Side-chain replacements in a nanobody modelled against a DUF5067 domain-containing protein

The starting design was a 125-residue nanobody (VHH), modelled with all three CDRs and part of its framework against a DUF5067 domain-containing protein from Bifidobacterium psychraerophilum. Every structure and binding outcome described here came from computation, not measurement.

Target: MSAGHVKVVSMQKTANDYEGKATVMVTYEWTNTGSDTMFMSAFDFKAFQNGTSLGTAIYTDNPQGYDGEAQMKTIKKGVKQTVQAAYVLSDQTSPVSVEVSDFIGGSNKIAKEFTL

Starting design: QVQLVETGGGLVQAGGSLRLSCAASGRIIKVLVMAWFRQAPGTEREFVALIDLRGNIQYADSVKGRFVISRDNDKNMAYLQMNSLKSEDTAIYYCGAKVLTRDSDTGEPYFYRYWGQGTQVTVSS

Predicted starting complex, target first:
């Protein structure tokens, strides 16, 4: 990754979104190796079920362990950060594929699959 | 749903300047990142510069000190001031953006990457 080292750490089911839909929270860990930036600018991060991308979860009250602001905090070179992203499930049985790629780089991608 | 349109390309002599503009329009909640990439014939697309909504900026080493990126968040515009142009700067320049938008079918917010059609910059010696 050109902006830093990134790892998909875990996925867990968590609170329903504001409409009562089931969601998962994905935890990422990254270290900024370049200029000041934020996770949301440095990477494209997505989740899929059955080849279809999942929408961003929005909560009335954030579930425990979810810091919705972490993705948009600027961090300096050498700083390690834990961030979460939350996704609305399309079904509650299919595996979830999580992908992260560089915004700058075209071919660098990491992926991890989780069972529900 | 979202469109990016580049303007300002053209033919310029080496040592000259050009200013590129990128306008983002359509179904936009927020433009997170605006960026410029370029592609010369027979090469892969390469990164040139980016600016995010917090004002963090990055440049490719090949353009640092000669190019200046800026954005107007109110108008969803990005600009690339290209100074001291060299023949190796000849390429099609593409605007790219990471945008928070709503899916037209589900109404759910998504982050999408969009590309413009490109504008040609040709630097003659």

Residues were numbered sequentially along each chain, without an antibody numbering scheme. The binder's Val33, Ala35, Phe37, Phe47 and Leu50 surrounded target Phe103 and Ile104. CDR2 lay against target Asp36 to Met38, Ser41, Met72 and Thr74, while CDR3 followed the target loop from Ser53 to Ile58. Binder Leu32 and Phe111 rested on target Met40, and binder Lys98 and Arg113 formed salt bridges with target Asp44. Each variant was made from and compared with the reference, meaning the best design up to that point.

1. The CDR2 replacements R54I and N56R were together predicted to destabilize the complex severely. Binder Arg54 had lain against target Met38 and hydrogen-bonded to the Met72 backbone, while binder Asn56 had touched target Asp36 and Thr37 and bonded to Thr74. Isoleucine has no side-chain donor, and arginine is much longer than asparagine, so either could have contributed. No reliable pose emerged.

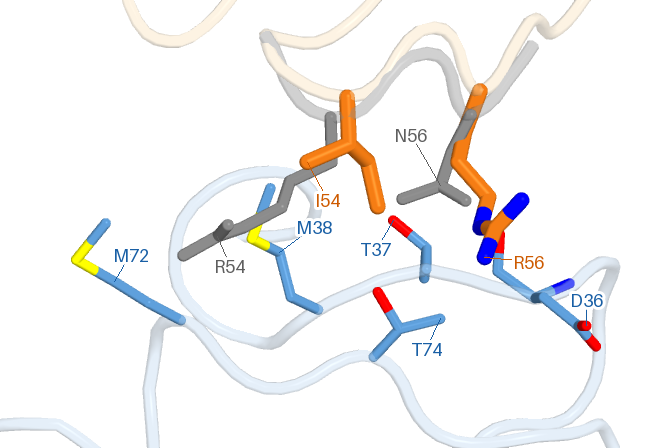
R54I and N56R near target Asp36, Thr37, Met38, Met72 and Thr74, with old side chains gray, new ones orange and target residues blue. Throughout, dashed lines are the polar contacts of just the one model drawn; only those that persist from model to model count as bonds in the text.

2. With A35M in CDR1 and L50V in CDR2, the design ranked far lower. Binder Ala35 had contacted target Phe103, and binder Leu50 both Phe103 and Ile104. Methionine might have crowded this hydrophobic patch and valine underfilled it, but the variant could not be placed with confidence, and the pair did not separate the two effects.

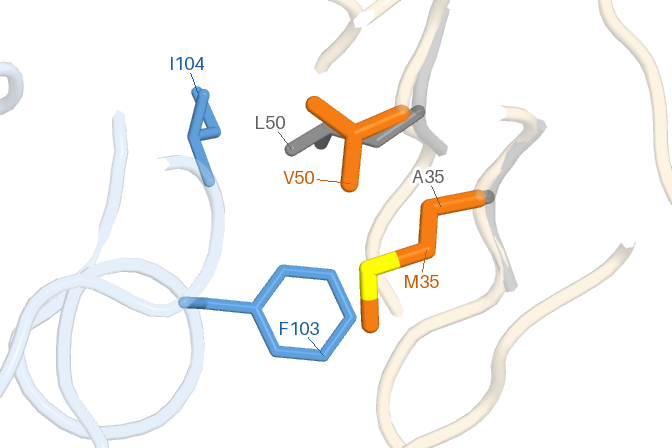
A35M and L50V, laid onto the earlier design's pose, beside target Phe103 and Ile104.

3. T106S, in CDR3, was predicted to be neutral. Neither threonine nor serine kept a steady contact with the target, so the methyl group removed probably had no role at the interface. The starting design remained the reference.

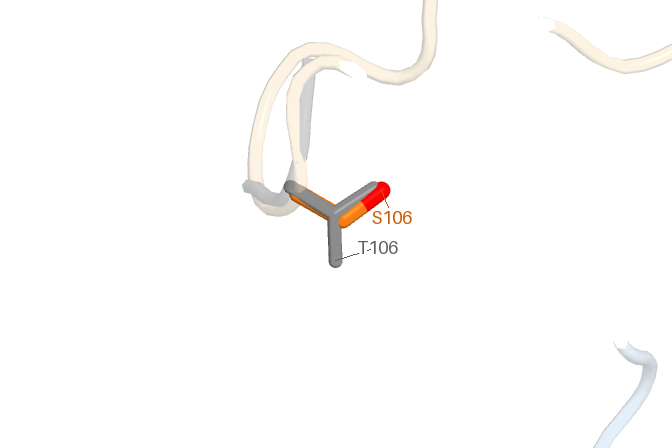
T106S, with no target residue close enough to be drawn.

4. R54Y was computed to be unfavorable. Tyrosine still lay against target Met38 but lacked arginine's hydrogen bond to the Met72 backbone. Binder Leu53 also lost contact with target Met72, and binder Tyr110 with target Leu54. A rigid, neutral ring apparently could not stand in for the long, flexible, charged side chain.

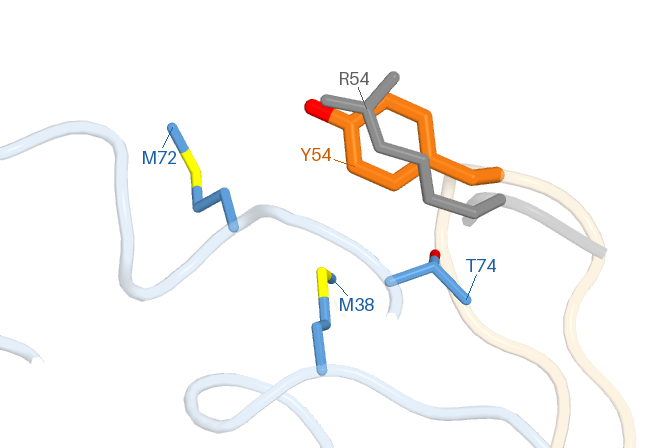
R54Y beside target Met38, Met72 and Thr74.

5. The variant carrying L53K in CDR2 and Y110D in CDR3 was much less likely to bind, by the model. Binder Leu53 had rested on target Met72, and binder Tyr110 had covered target Ser53 to Gly55 and bonded to the Gly55 backbone. Both replacements put a charge where an uncharged side chain had packed, a plausible cost, though no dependable pose was available to show which mattered.

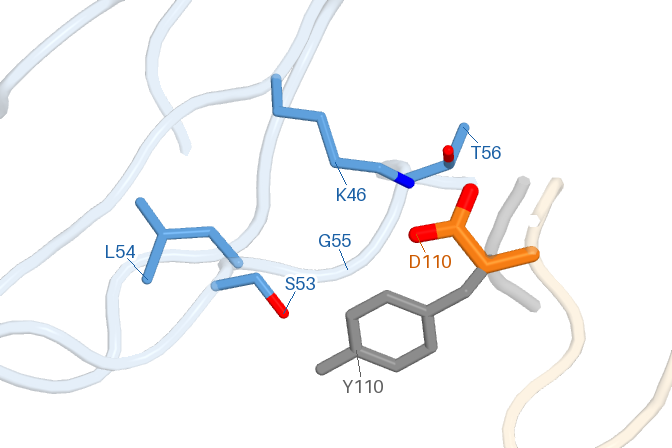
Y110D near target Lys46 and Ser53 to Thr56.

6. D52P, in CDR2, was predicted to be strongly deleterious. Binder Asp52 had fitted against target Met38 and Ser41, hydrogen-bonding to the serine. Proline cannot make that side-chain bond and also constrains the backbone, and either effect might explain why the model found no convincing placement.

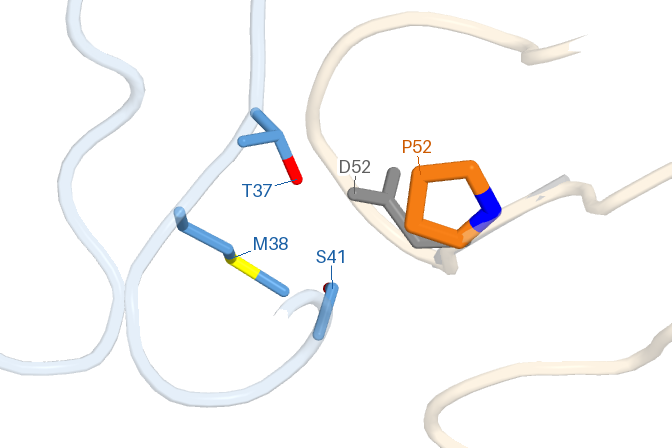
D52P, laid onto the earlier design's pose, near target Thr37, Met38 and Ser41.

7. D52G also ranked far lower, again without a trustworthy pose. Glycine removed the side chain that had met target Met38 and Ser41. Since the most flexible residue fared as badly as the most rigid, loss of the aspartate itself seemed the likelier common cause.

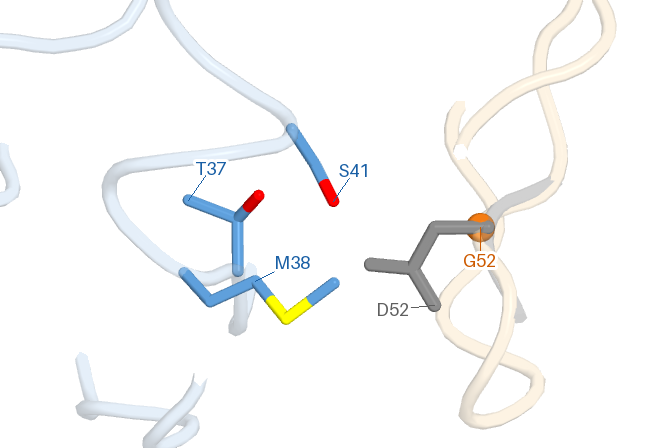
D52G, laid onto the earlier design's pose, near target Thr37, Met38 and Ser41.

8. L50V alone was computed to be highly unfavorable. Binder Leu50 had reached target Phe103 and Ile104, whereas the valine variant had no settled pose. Valine is also hydrophobic, but it is shorter and branches next to the backbone, suggesting that reach and shape mattered here. This replacement was enough to account for variant 2, leaving the effect of A35M unknown.

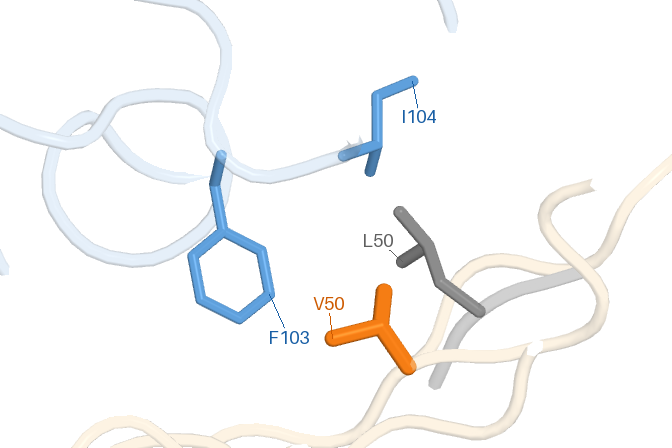
L50V beside target Phe103 and Ile104.

9. P109I, in CDR3, was predicted to stabilize the complex. Like proline, isoleucine made a backbone-to-backbone hydrogen bond with target Thr56 and leaned on target Ile58. Its backbone gained a further bond to Thr56, while binder Glu108 lost its salt bridge with target Lys21. Replacing proline frees a backbone NH and relaxes the chain, which may have improved the fit along this loop. The variant became the reference.

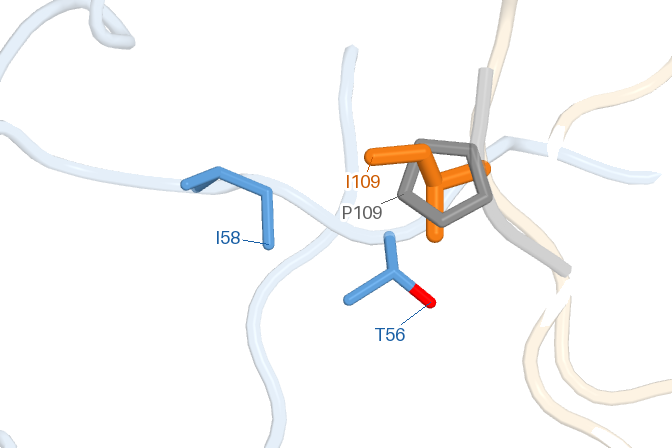
P109I beside target Thr56 and Ile58.

10. Adding L53I in CDR2 and F111Y in CDR3 gave a design that ranked higher. Binder Leu53 had packed against target Met72, whereas isoleucine only grazed Met38 and Met72. Binder Tyr111 kept phenylalanine's contact with target Met40. These contacts did not explain the gain, and neither replacement was tested alone. Both were carried forward in the new reference.

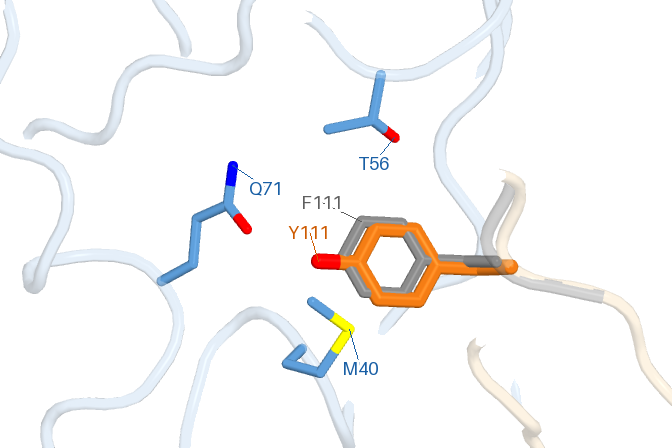
F111Y near target Met40, Thr56 and Gln71.

11. The CDR3 pair E108L and Y110E was predicted to be deleterious. In the reference, binder Glu108 touched target Gly55 and bonded to its backbone; leucine kept only the packing. Binder Tyr110 covered target Ser53 to Gly55 and now bonded to the Ser53 backbone; glutamate exchanged all this for a hydrogen bond to target Thr56. Binder Lys98 also left target Met40, and binder Ile109 lost its added bond to Thr56. The new polar contact apparently did not make up for these losses.

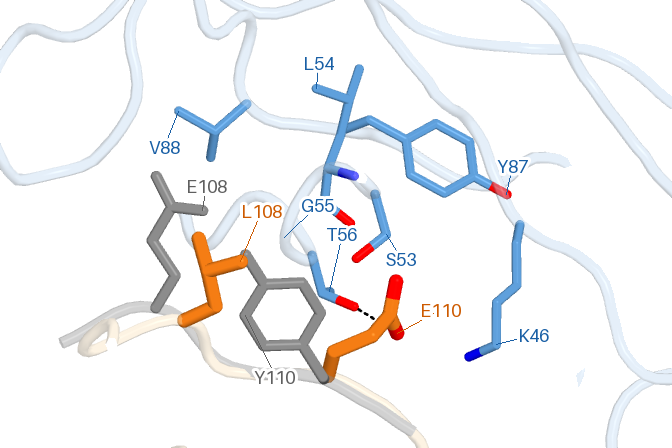
E108L and Y110E near target Lys46, Ser53 to Thr56, Tyr87 and Val88.

12. Together, D52E and N56R made the design far less likely to bind, by the model. Binder Asp52 had bonded to target Ser41, and binder Asn56 to target Thr74. Both replacements lengthened short polar side chains and may have overshot these partners, but the pose was too uncertain to confirm this.

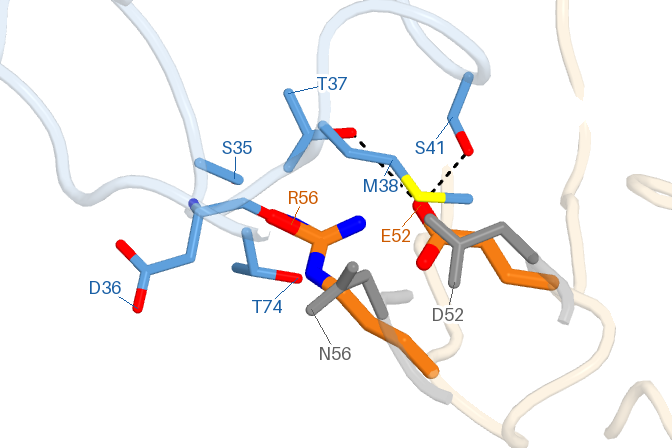
D52E and N56R near target Ser35 to Met38, Ser41 and Thr74.

13. N56R by itself was predicted to destabilize the complex greatly. Binder Asn56 had nestled against target Asp36, Thr37 and Thr74, and the arginine variant yielded no credible pose despite the nearby acidic residue. The site seemed to suit a compact amide. N56R could thus account for variants 1 and 12, so neither established the effect of R54I or D52E.

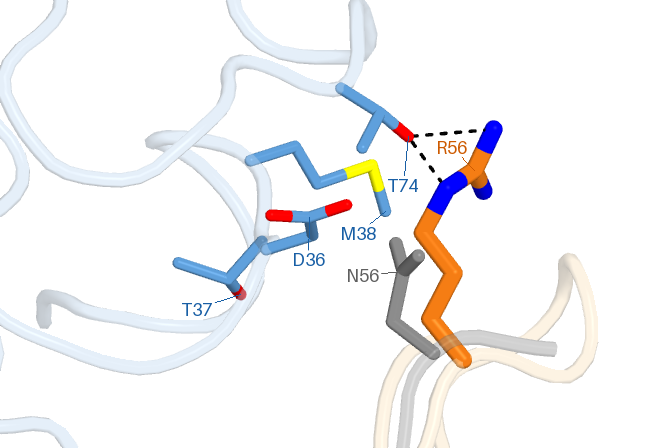
N56R near target Asp36, Thr37, Met38 and Thr74.

14. For D52L, the computed outcome was strongly unfavorable. Leucine resembles aspartate in shape but cannot hydrogen-bond to target Ser41, and no reliable placement was found. Taken with proline and glycine, this suggested that position 52 needed its polar group and that bulk against target Met38 was insufficient.

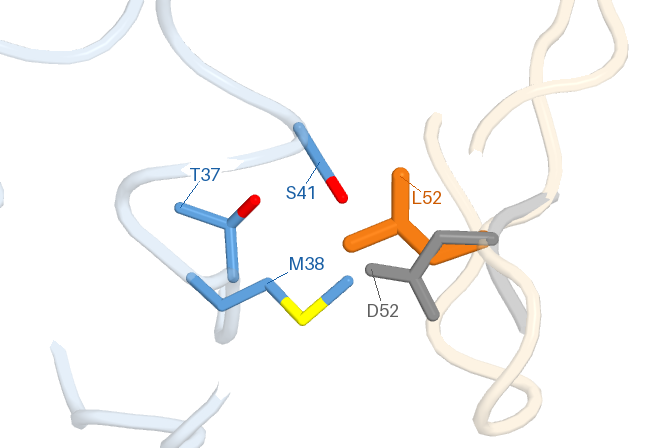
D52L, laid onto the earlier design's pose, near target Thr37, Met38 and Ser41.

15. R54Q ranked lower than the reference. Glutamine preserved both the packing on target Met38 and the hydrogen bond to the Met72 backbone, so the contacts did not explain the decline. Because tyrosine had also fallen short, arginine's charge or reach may have mattered beyond that bond.

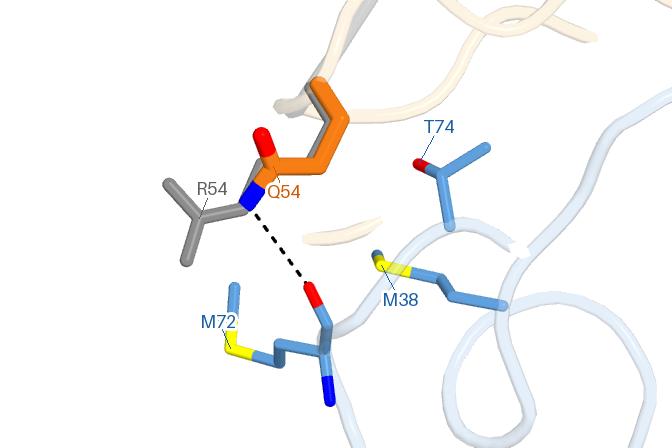
R54Q beside target Met38, Met72 and Thr74.

16. Q58V in CDR2, combined with I109V in CDR3, was predicted to be markedly deleterious. Binder Gln58 had only brushed target Ser35, Thr37 and Ile104, and valine did likewise while also grazing Asp36. Binder Val109 retained the backbone pairing with target Thr56 and the contact with target Ile58, but lost the added bond to Thr56. Binder Glu108 disengaged from target Gly55, and binder Tyr110 stopped packing on target Ser53. CDR3 appeared to have loosened, although neither replacement could be blamed individually.

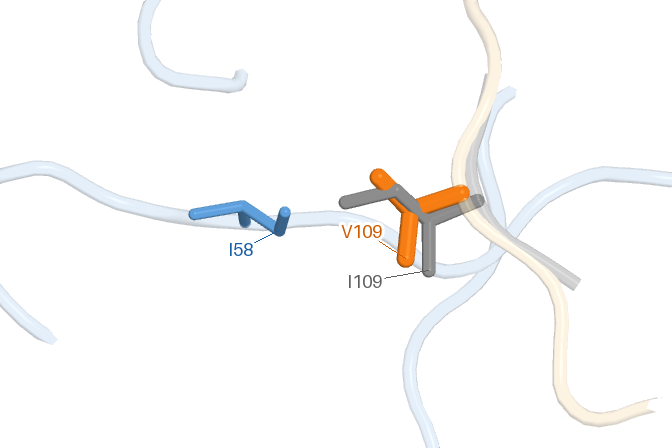
I109V beside target Ile58.

17. With R113L in CDR3, the design was far less likely to bind, by the model. Leucine still touched target Phe103 but lost arginine's salt bridge with target Asp44 and its hydrogen bond to the Phe103 backbone. Binder Leu32, Arg54 and Lys98 also lost packing on target Met72, Met38 and Met40, respectively. The charged group therefore seemed to help seat the wider interface.

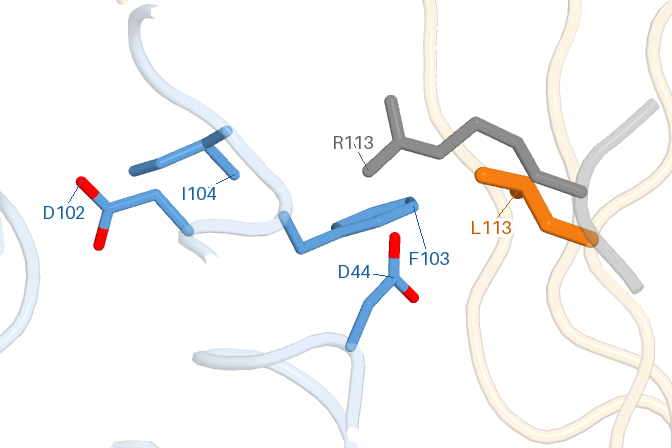
R113L near target Asp44, Asp102, Phe103 and Ile104.

18. E108L alone was predicted to be beneficial. Leucine kept the contact with target Gly55 but gave up glutamate's hydrogen bond to its backbone. Binder Ile109 now packed against target Thr56 in place of its added bond there. With the salt bridge to target Lys21 already gone, a nonpolar side chain may have been easier to bury than a carboxylate. The replacement was kept, and it implicated Y110E in the decline of variant 11.

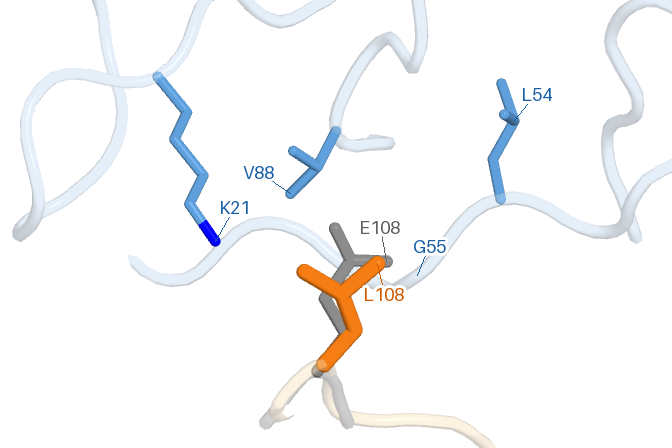
E108L near target Lys21, Leu54, Gly55 and Val88.

Variant 18 was the best design overall, carrying L53I, E108L, P109I and F111Y. It ranked far higher than the starting design, and its interface was predicted with confidence.

Final design: QVQLVETGGGLVQAGGSLRLSCAASGRIIKVLVMAWFRQAPGTEREFVALIDIRGNIQYADSVKGRFVISRDNDKNMAYLQMNSLKSEDTAIYYCGAKVLTRDSDTGLIYYYRYWGQGTQVTVSS

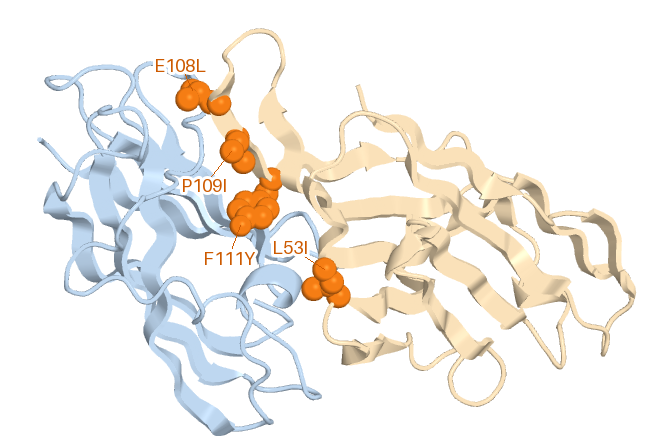
The whole final complex, with the target pale blue, the binder pale orange and side chains that differ from the start shown as orange spheres.

For this target, the predictions favored a hydrophobic cradle for target Phe103 and Ile104, with full-length leucine at binder position 50. In CDR2 they favored short polar side chains, Asp52 facing target Ser41 and Asn56 facing target Thr74, along with Arg54 against target Met38 and Met72. Target Asp44 was best met by a positive charge at binder position 113, accompanied by binder Lys98, which was never varied. Along the target loop from Ser53 to Ile58, the preferred binder residues were a nonpolar Leu108, Ile109 with its backbone paired to target Thr56, and an aromatic Tyr110. Binder position 111 kept an aromatic ring on target Met40.

The predictions argued against shortening binder Leu50, removing the polar group of Asp52, putting arginine at 56, and giving up Arg54 or Arg113. Acidic residues at 110 also appeared unsuitable, although they were tried only in pairs. The modelled gains came from replacements in CDR3, in one case together with L53I, while the central polar and hydrophobic contacts stayed in place.